# Varying a minibinder against mRNA interferase

Target, mRNA interferase: MVARRYVPERGDIVWLDFEPTRGHEQGGKRPALVVSRRIYNAKTGLALVCPITSRSKGYGFEVALTASGGIQGVVLSDHVRTLDWRVRHAAYIESVDTTVIDEVEAKLRTLIEA

Starting binder: SRRRRIARAALRVARRNARTPAARRAVRRAERFSRSGRGSSLKLIFLAGPLFPELDEALDRFFRSQ

Backbone model:
């Protein structure tokens, strides 16, 4: 990260701040996969993201992250959200292998085309 | 606002460039995934654009011109 603010890019895993916890709840920063392209994200201040969880249930819309990265778990491709990445303080973690983002998009396509 | 103006223009580009029935359905269905009261047209673009090459190419050119 240079002196300029990070702009999320398709295929990035980012930390996102969710609503501040008032107590010692499990919360704060949560990882998510960015699905929308950097140019859209930069121009709009918004990003399309899918949350990542460590709890796999074997659900058909789960996409497993590769073992080569630091973040473990599955992407919940059907839990797609649009959010303001500046308000949520998006912070870069890593970029996924292209097979991961391609699979997430394929599953999203089935929801759109059905 | 500037965000809303950009969103309206981008939606127009997506609609003009959805050449297949699947892309047109995707544009319509993308609004159903909107859960924010803000930028609903942007959600449509963000969801449909990267999934269809003709939309992605057209939207890329549009956003680069902004």
């Amino acid at each position: 990260m240079v002196a300029r603010r990070y702009v999320p890019e398709r295929g990035d895993i980012v930390w996102l701040d969710f609503e501040p916890t008032r107590g010692h709840e499990q919360g704060g920063k949560r990882p998510a996969l960015v699905v929308s392209r950097r140019i859209y994200n930069a121009k709009t201040g918004l990003a399309l993201v899918c949350p990542i969880t460590s709890r796999s249930k074997g659900y058909g819309f789960e996409v497993a992250l590769t073992a080569s990265g630091g973040i473990q778990g599955v992407v919940l491709s059907d839990h797609v959200r649009t959010l303001d990445w500046r308000v949520r303080h998006a912070a870069y973690i890593e970029s996924v292998d292209t097979t991961v983002i391609d699979e997430v998009e394929a599953k999203l396509r089935t929801l759109i085309e059905a | 606002s500037r965000r809303r103006r950009i969103a309206r223009a981008a939606l127009r580009v997506a609609r003009r460039n959805a050449r297949t029935p699947a892309a047109r359905r995707a544009v319509r269905r993308a609004e159903r995934f909107s859960r924010s009261g803000r930028g609903s047209s942007l959600k449509l673009i963000f969801l449909a654009g990267p999934l269809f090459p003709e939309l992605d190419e057209a939207l890329d050119r549009f956003f680069r011109s902004q």

All structures and binding effects described here are computed predictions, not measurements.

## F46->M/F63->W

The F46->M/F63->W change is predicted to hurt binding relative to the starting design, our baseline. There, binder F46 in helix 3 rests against target S36, Y40, T44 and L48, while binder F63 in helix 4 lies against target Y40, K43 and T44. With a flexible methionine and a bulkier tryptophan in their places, the binder cannot be placed reliably, so neither edit can be singled out. The baseline stays.

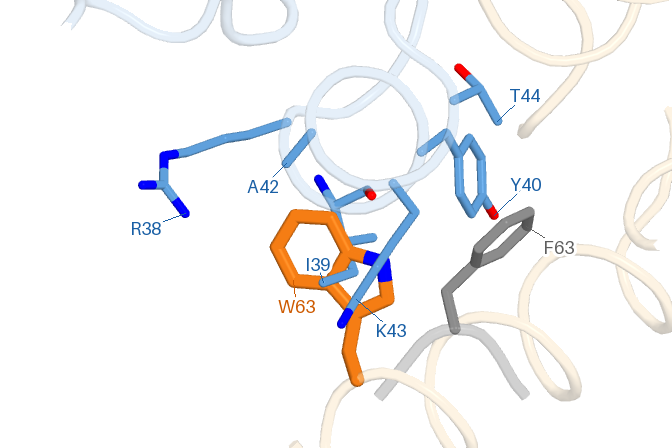
Binder edit F63->W, laid onto the earlier design's pose, with the old side chain gray, the new one orange and target residues including Y40, K43 and T44 blue. In every panel, a dashed line is a polar contact in that particular model; the text follows the consensus of the predictions, so the two can differ.

## S40->D/L42->M

Bottom line on S40->D/L42->M: improved predicted binding. Binder position 40 lies in a loop and makes no lasting target contact as serine or aspartate. In helix 3, binder L42 only grazes target L46, whereas M42 settles against both T44 and L46. Methionine's longer, unbranched chain probably reaches a surface that leucine misses, although a contribution from D40 cannot be excluded. Both edits enter the baseline.

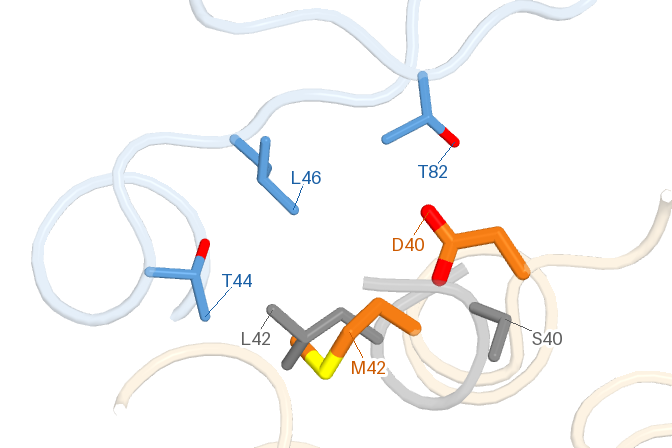
Binder edits S40->D/L42->M, with target T44, L46 and T82.

## M42->H/F63->I

With M42->H/F63->I on the binder, computed affinity falls far below the baseline. A polar ring replaces the methionine touching target T44 and L46, and a short, branched chain replaces the phenylalanine touching target Y40 and K43. No dependable bound arrangement emerges. Lost nonpolar packing at either site could be responsible, and neither edit is kept.

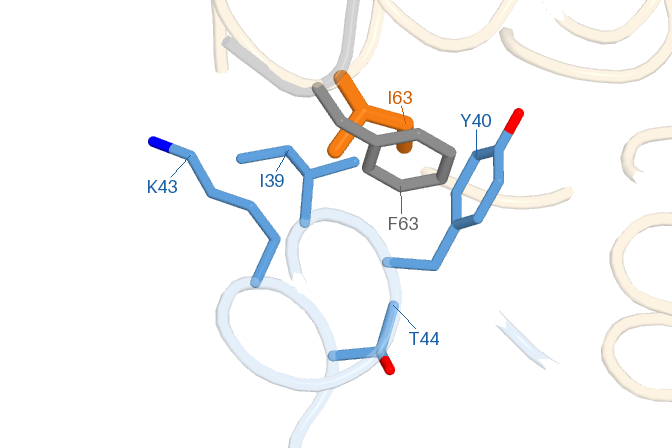
Binder edit F63->I, with target I39, Y40, K43 and T44.

## P50->V

So, the P50->V variant versus the baseline: the variant is predicted to bind much tighter. In helix 3, binder P50 leans on target Y40, whereas V50 meets target E105. Nearby contacts shift too: binder K43 trades target L48 for T82, binder L51 trades target E105 for I112, and binder F46 adds target A47. Binder R29 loses its hydrogen bond to the backbone of target I112.

Proline restricts the backbone and lacks the amide hydrogen that helices use for hydrogen bonding. Replacing it plausibly lets helix 3 seat itself better, so the benefit may extend beyond valine's own contact. The baseline now carries D40, M42 and V50.

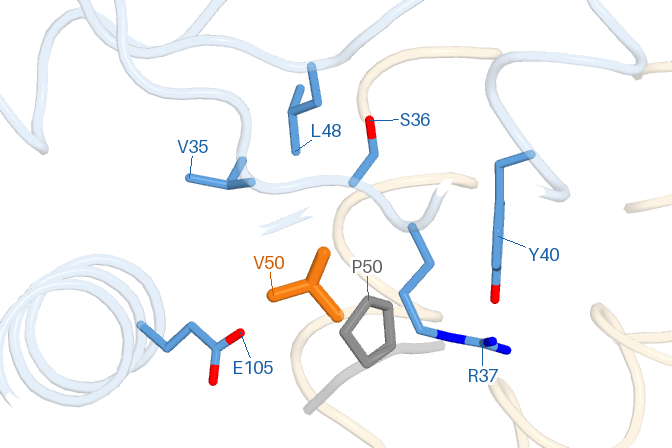
Binder edit P50->V, with target residues including V35, Y40 and E105.

## K43->Y

The thing to know about K43->Y is that it greatly weakens the modelled interaction. Binder K43, in helix 3, lies along target V80 and T82 and hydrogen bonds to the V80 backbone. Tyrosine touches these plus target L48 and R81, and binder D56 gains a backbone hydrogen bond with target Y40, but the bond to V80 disappears. Broader contact apparently cannot replace a well-placed amino group. Lysine stays.

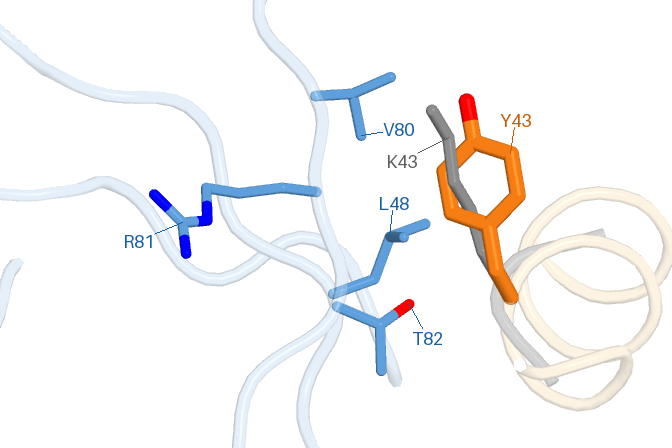
Binder edit K43->Y, with target L48, V80, R81 and T82.

## F63->Y/R64->I

The F63->Y/R64->I change is expected to hurt binding badly. It adds a hydroxyl to the ring facing target Y40, K43 and T44. It also removes binder R64, which touches target I39 but sits near the like charge of target R37. Easing that repulsion might seem helpful, yet the variant has no trustworthy placement from which to read new contacts. The baseline is retained.

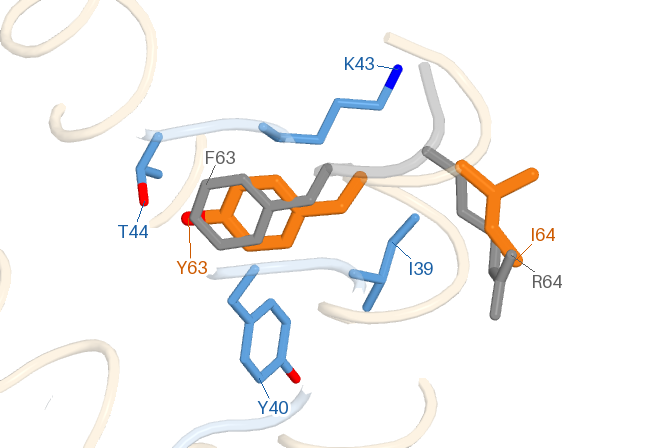
Binder edits F63->Y/R64->I, with target I39, Y40, K43 and T44.

## R3->P/V50->N

Bottom line on R3->P/V50->N: much poorer predicted binding. Binder R3, in helix 1, forms a salt bridge with target D84, hydrogen bonds to the T44 backbone and rests on L46. Proline keeps none of this. Binder N50 exchanges valine's packing for hydrogen bonds to target E105 and the backbone of V35, which it also touches.

Elsewhere, binder R29, K43 and L51 regain contacts they had alongside P50, while K43 loses target T82 and L51 loses target L108. The missing arginine, the cost of stripping water from asparagine, or both may explain the drop. Neither edit is kept.

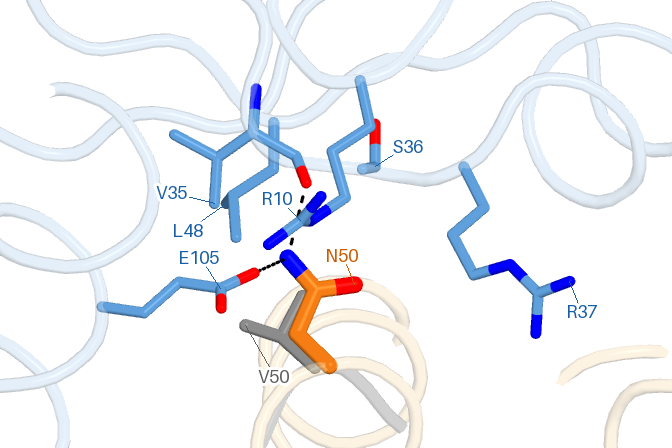
Binder edit V50->N, with target residues including V35, S36 and E105.

## F46->A/F63->L

With F46->A/F63->L on the binder, modelled affinity decreases sharply from the baseline. Binder F46 spans target S36, Y40, T44, L46, A47 and L48, a surface that alanine's methyl group cannot cover. Leucine keeps position 63 nonpolar but lacks a flat aromatic face. The binder's position becomes uncertain, so lost packing remains an inference. Both phenylalanines stay.

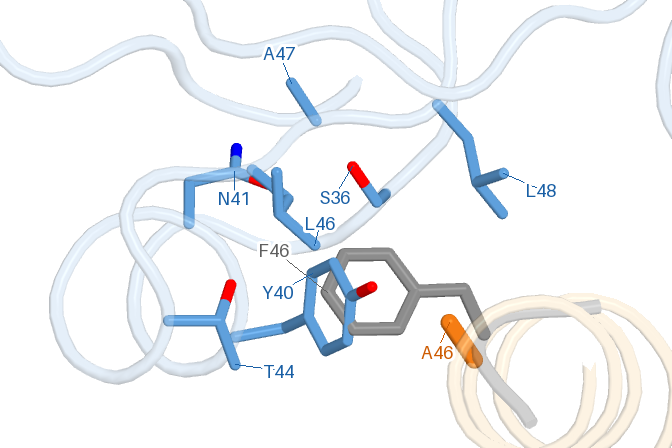
Binder edit F46->A, with target residues including Y40, T44 and L48.

## F52->Y

So, the F52->Y variant versus the baseline: they are predicted to bind about the same. Binder F52 sits in a loop and only brushes target E113. Tyrosine makes fuller contact and donates a hydrogen bond to that glutamate. Water can satisfy both groups too, which may be why the new bond brings no clear gain. The baseline keeps F52.

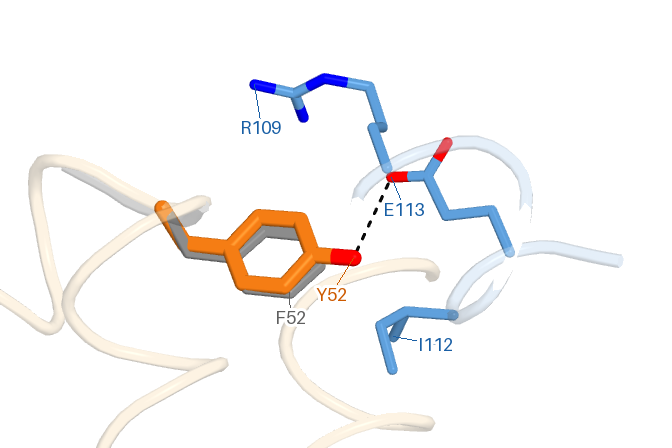
Binder edit F52->Y, with target R109, I112 and E113.

## L55->K/F63->D

The thing to know about L55->K/F63->D is that it severely weakens the computed interaction. Both edits put charges on helix 4, where binder L55 skims target Y40 and binder F63 covers target Y40, K43 and T44. Aspartate could in principle pair with the target's lysine, but no reliable complex supports that idea. Losing the ring is a plausible cost, though K55 may share the blame. The baseline stands.

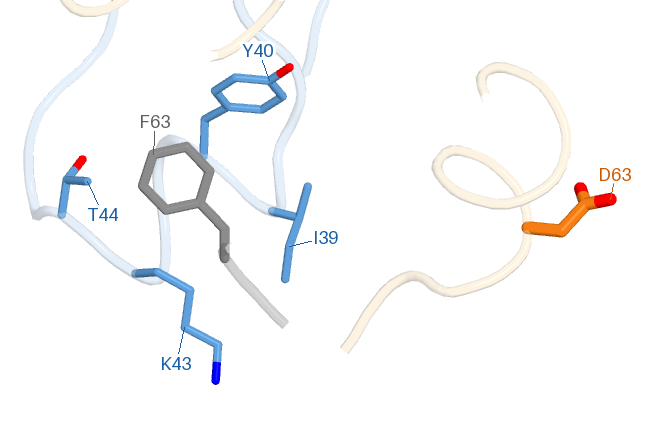
Binder edit F63->D, laid onto the earlier design's pose, with target I39, Y40, K43 and T44.

## R2->K/K43->R

The R2->K/K43->R change hurts predicted binding greatly, despite preserving both charges. In helix 1, binder R2 has only a glancing contact with target K43, and K2 has no persistent one. At binder position 43, arginine loses the hydrogen bond to the target V80 backbone and merely grazes L48, V80 and T82. Together with the tyrosine variant, this suggests that lysine's geometry matters, although the arginine edit is not tested alone. Both edits are dropped.

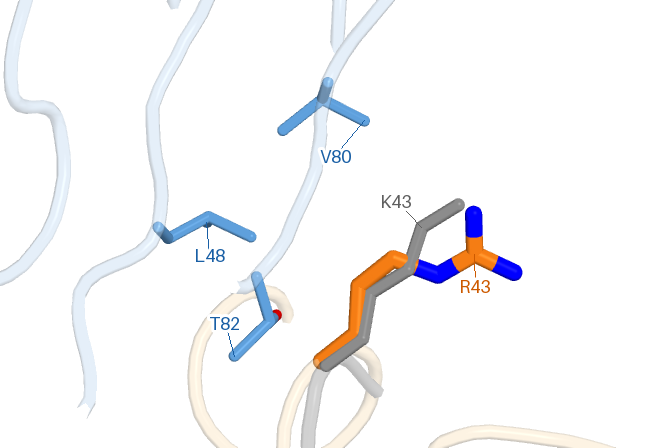
Binder edit K43->R, with target L48, V80 and T82.

## F46->M

Bottom line on F46->M: far poorer computed binding. Methionine still reaches the target strand at L46, A47 and L48, but lets go of S36, Y40 and T44. New contact between binder A22 and target E113, and a backbone hydrogen bond between binder D56 and target Y40, do not compensate. This isolated edit suggests that being hydrophobic is not enough: the broad ring seems necessary to bridge the strand and its neighbouring helix. F46 stays.

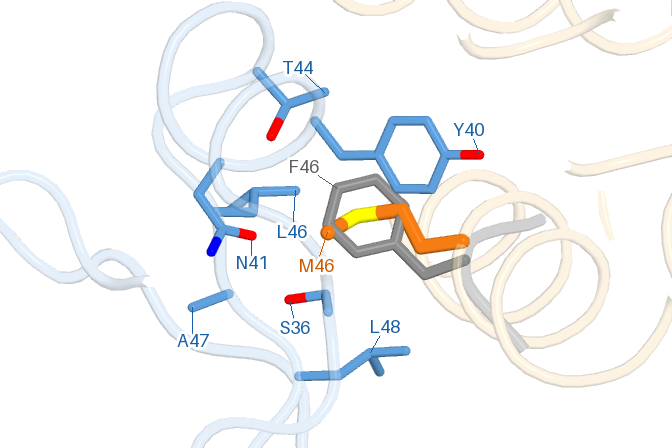
Binder edit F46->M, with target residues including S36, Y40, T44 and L48.

## F46->L/D56->W

With F46->L/D56->W on the binder, predicted affinity drops far below the baseline. Of the ring's partners, leucine retains only target Y40 and L48. In helix 4, binder D56 forms a salt bridge with target R37 and a hydrogen bond with Y40, whereas tryptophan hardly engages either. Binder D60 picks up a hydrogen bond to target Y40, and binder R64 no longer crowds target R37. Reduced coverage at 46, added bulk at 56, or both may outweigh those gains. The baseline is unchanged.

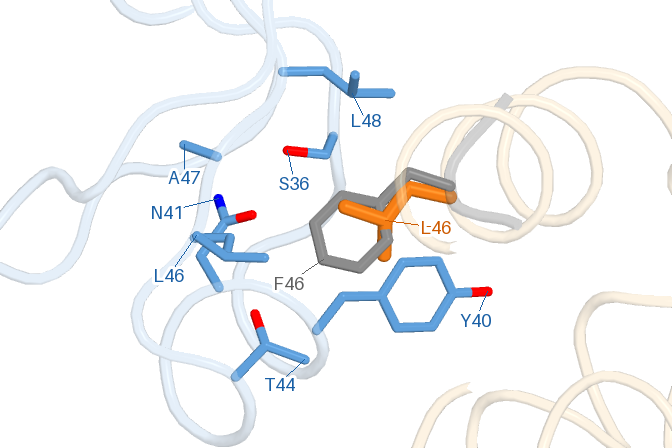
Binder edit F46->L, with target residues including Y40, T44 and L48.

## F63->Y

So, the F63->Y variant versus the baseline: the variant is expected to bind much more weakly. Tyrosine meets target Y40, K43 and T44 just as phenylalanine does, and binder D56 gains a backbone hydrogen bond with target Y40. The contacts therefore do not explain the loss. The hydroxyl may be shielded from water without finding a partner, but that is conjecture. F63 stays.

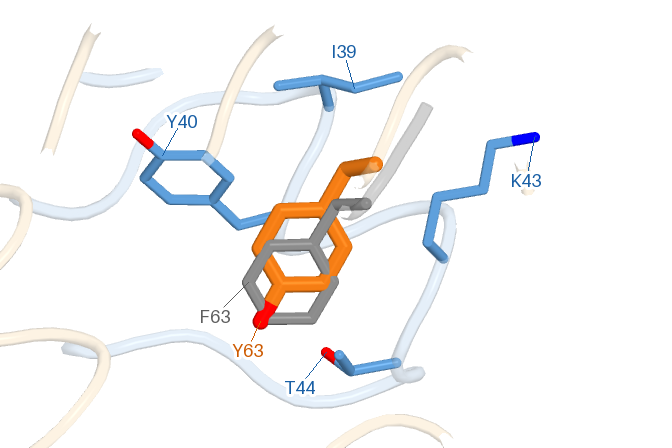
Binder edit F63->Y, with target I39, Y40, K43 and T44.

## F46->S

The thing to know about F46->S is that it sharply weakens the predicted interaction. A small polar side chain replaces the ring between target Y40, T44 and the L46 to L48 strand, and no convincing bound structure results. As with methionine, the likely problem is an incompletely filled, largely nonpolar site. The edit is discarded.

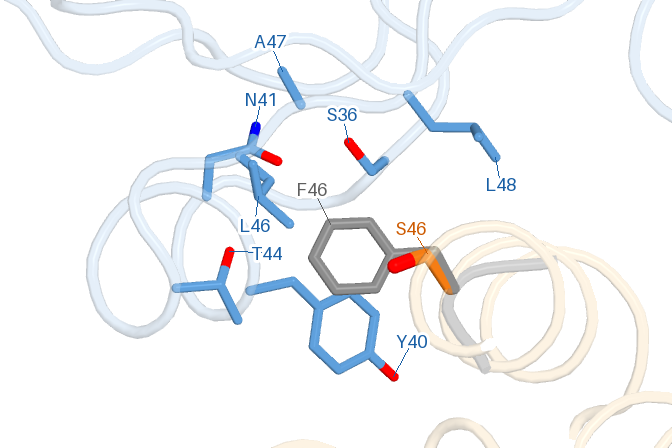
Binder edit F46->S, with target residues including Y40, T44, L46 and L48.

## F46->M/F63->E

The F46->M/F63->E change is predicted to hurt binding severely. Methionine at binder position 46 is already costly alone, and glutamate puts a charge where a ring lay against target Y40, K43 and T44. The complex is too uncertain to show new contacts, so glutamate's own effect is unresolved. Neither edit is carried forward.

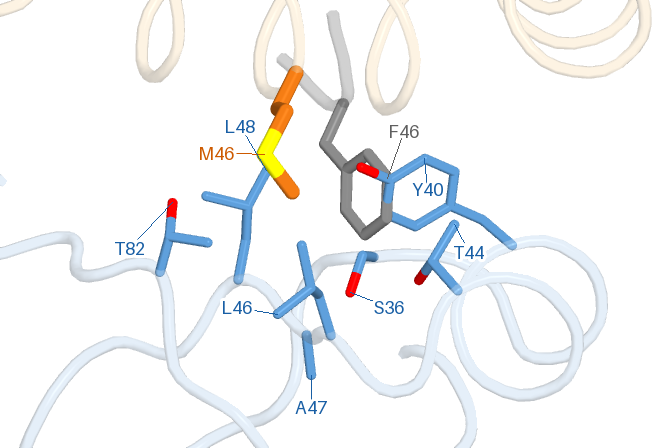
Binder edit F46->M, with target residues including Y40, L46, L48 and T82.

## D56->S

Bottom line on D56->S: modelled binding is essentially unaffected. Serine gives up the salt bridge to target R37 and the hydrogen bond to Y40, which it now only brushes. Binder K43 also loses target T82, and binder F46 loses target A47. In return, binder G49 gains a backbone hydrogen bond with target Y40, binder L51 meets target E105, and binder R64 is no longer near target R37. These shifts may cancel, or the salt bridge may be worth little. The baseline keeps D56.

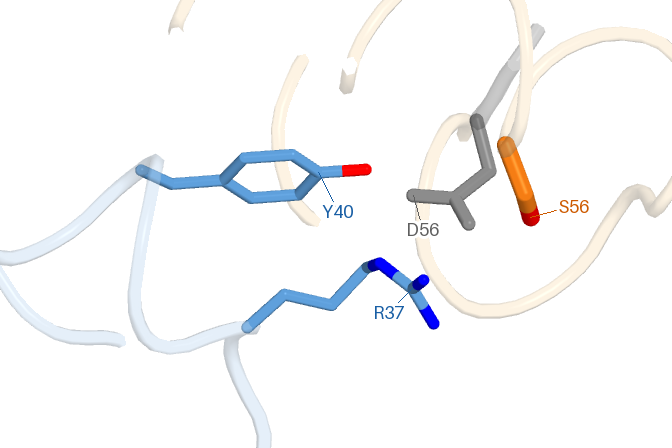
Binder edit D56->S, with target R37 and Y40.

## M42->A

With M42->A on the binder, expected affinity decreases steeply from the baseline. Alanine loses target T44 and scarcely reaches L46, and binder K43 slips off target T82. Added contacts from binder R29, L51 and D56 to target I112, E105 and R37, respectively, do not make up the difference. Reach appears to matter at position 42, consistent with the earlier gain when methionine arrived together with D40. M42 stays.

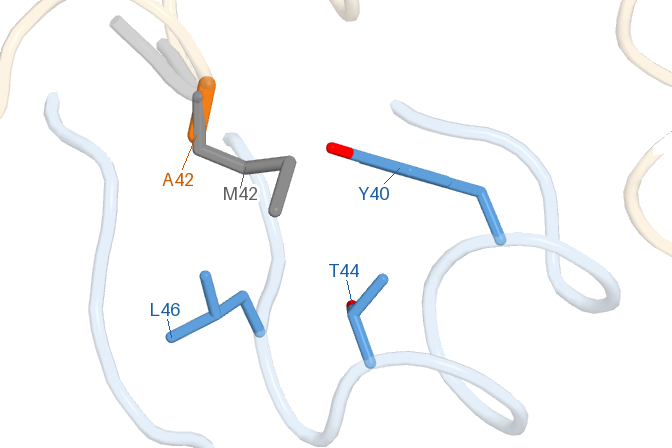
Binder edit M42->A, with target Y40, T44 and L46.

## S40->D/L42->M/P50->V

The best design overall carries S40->D/L42->M/P50->V. It is predicted to bind far better than the start, with a confidently modelled interface.

Final binder: SRRRRIARAALRVARRNARTPAARRAVRRAERFSRSGRGDSMKLIFLAGVLFPELDEALDRFFRSQ

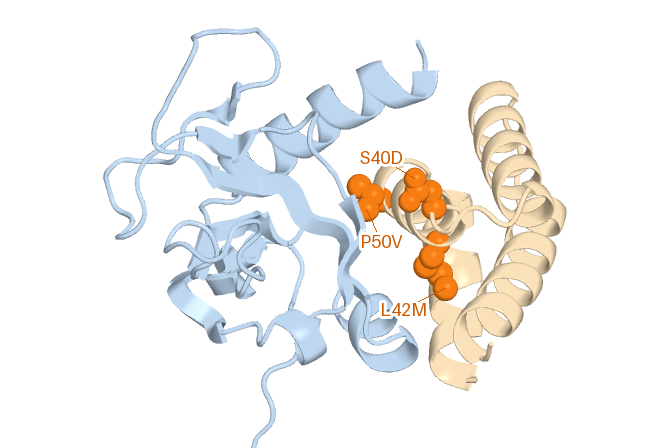
The whole final complex, with the target pale blue, the binder pale orange and the side chains changed by S40->D/L42->M/P50->V as orange spheres.

## What the predictions favor

The predictions favor a closely fitted nonpolar core from binder helices 3 and 4, set against target Y40, T44 and the L46 to L48 strand. Phenylalanine is preferred at binder positions 46 and 63, where every variant replacing either ring fares worse. Position 42 favors methionine's long, flexible chain, and position 43 a lysine that can reach the target V80 backbone. At 50, valine clearly outperforms proline. Binder L47, L51 and L59 extend the nonpolar surface, though they are not varied.

Around this core, binder R3 pairs with target D84, and binder D56 and D60 with target R37. Not every polar contact counts: removing the salt bridge at 56 or adding a hydrogen bond at 52 leaves predicted binding about level.

The predictions argue against shrinking the core side chains, making them polar, or trading away the backbone hydrogen bond from binder K43 for more contact area. Even an edit as conservative as F63->Y can carry a large predicted cost.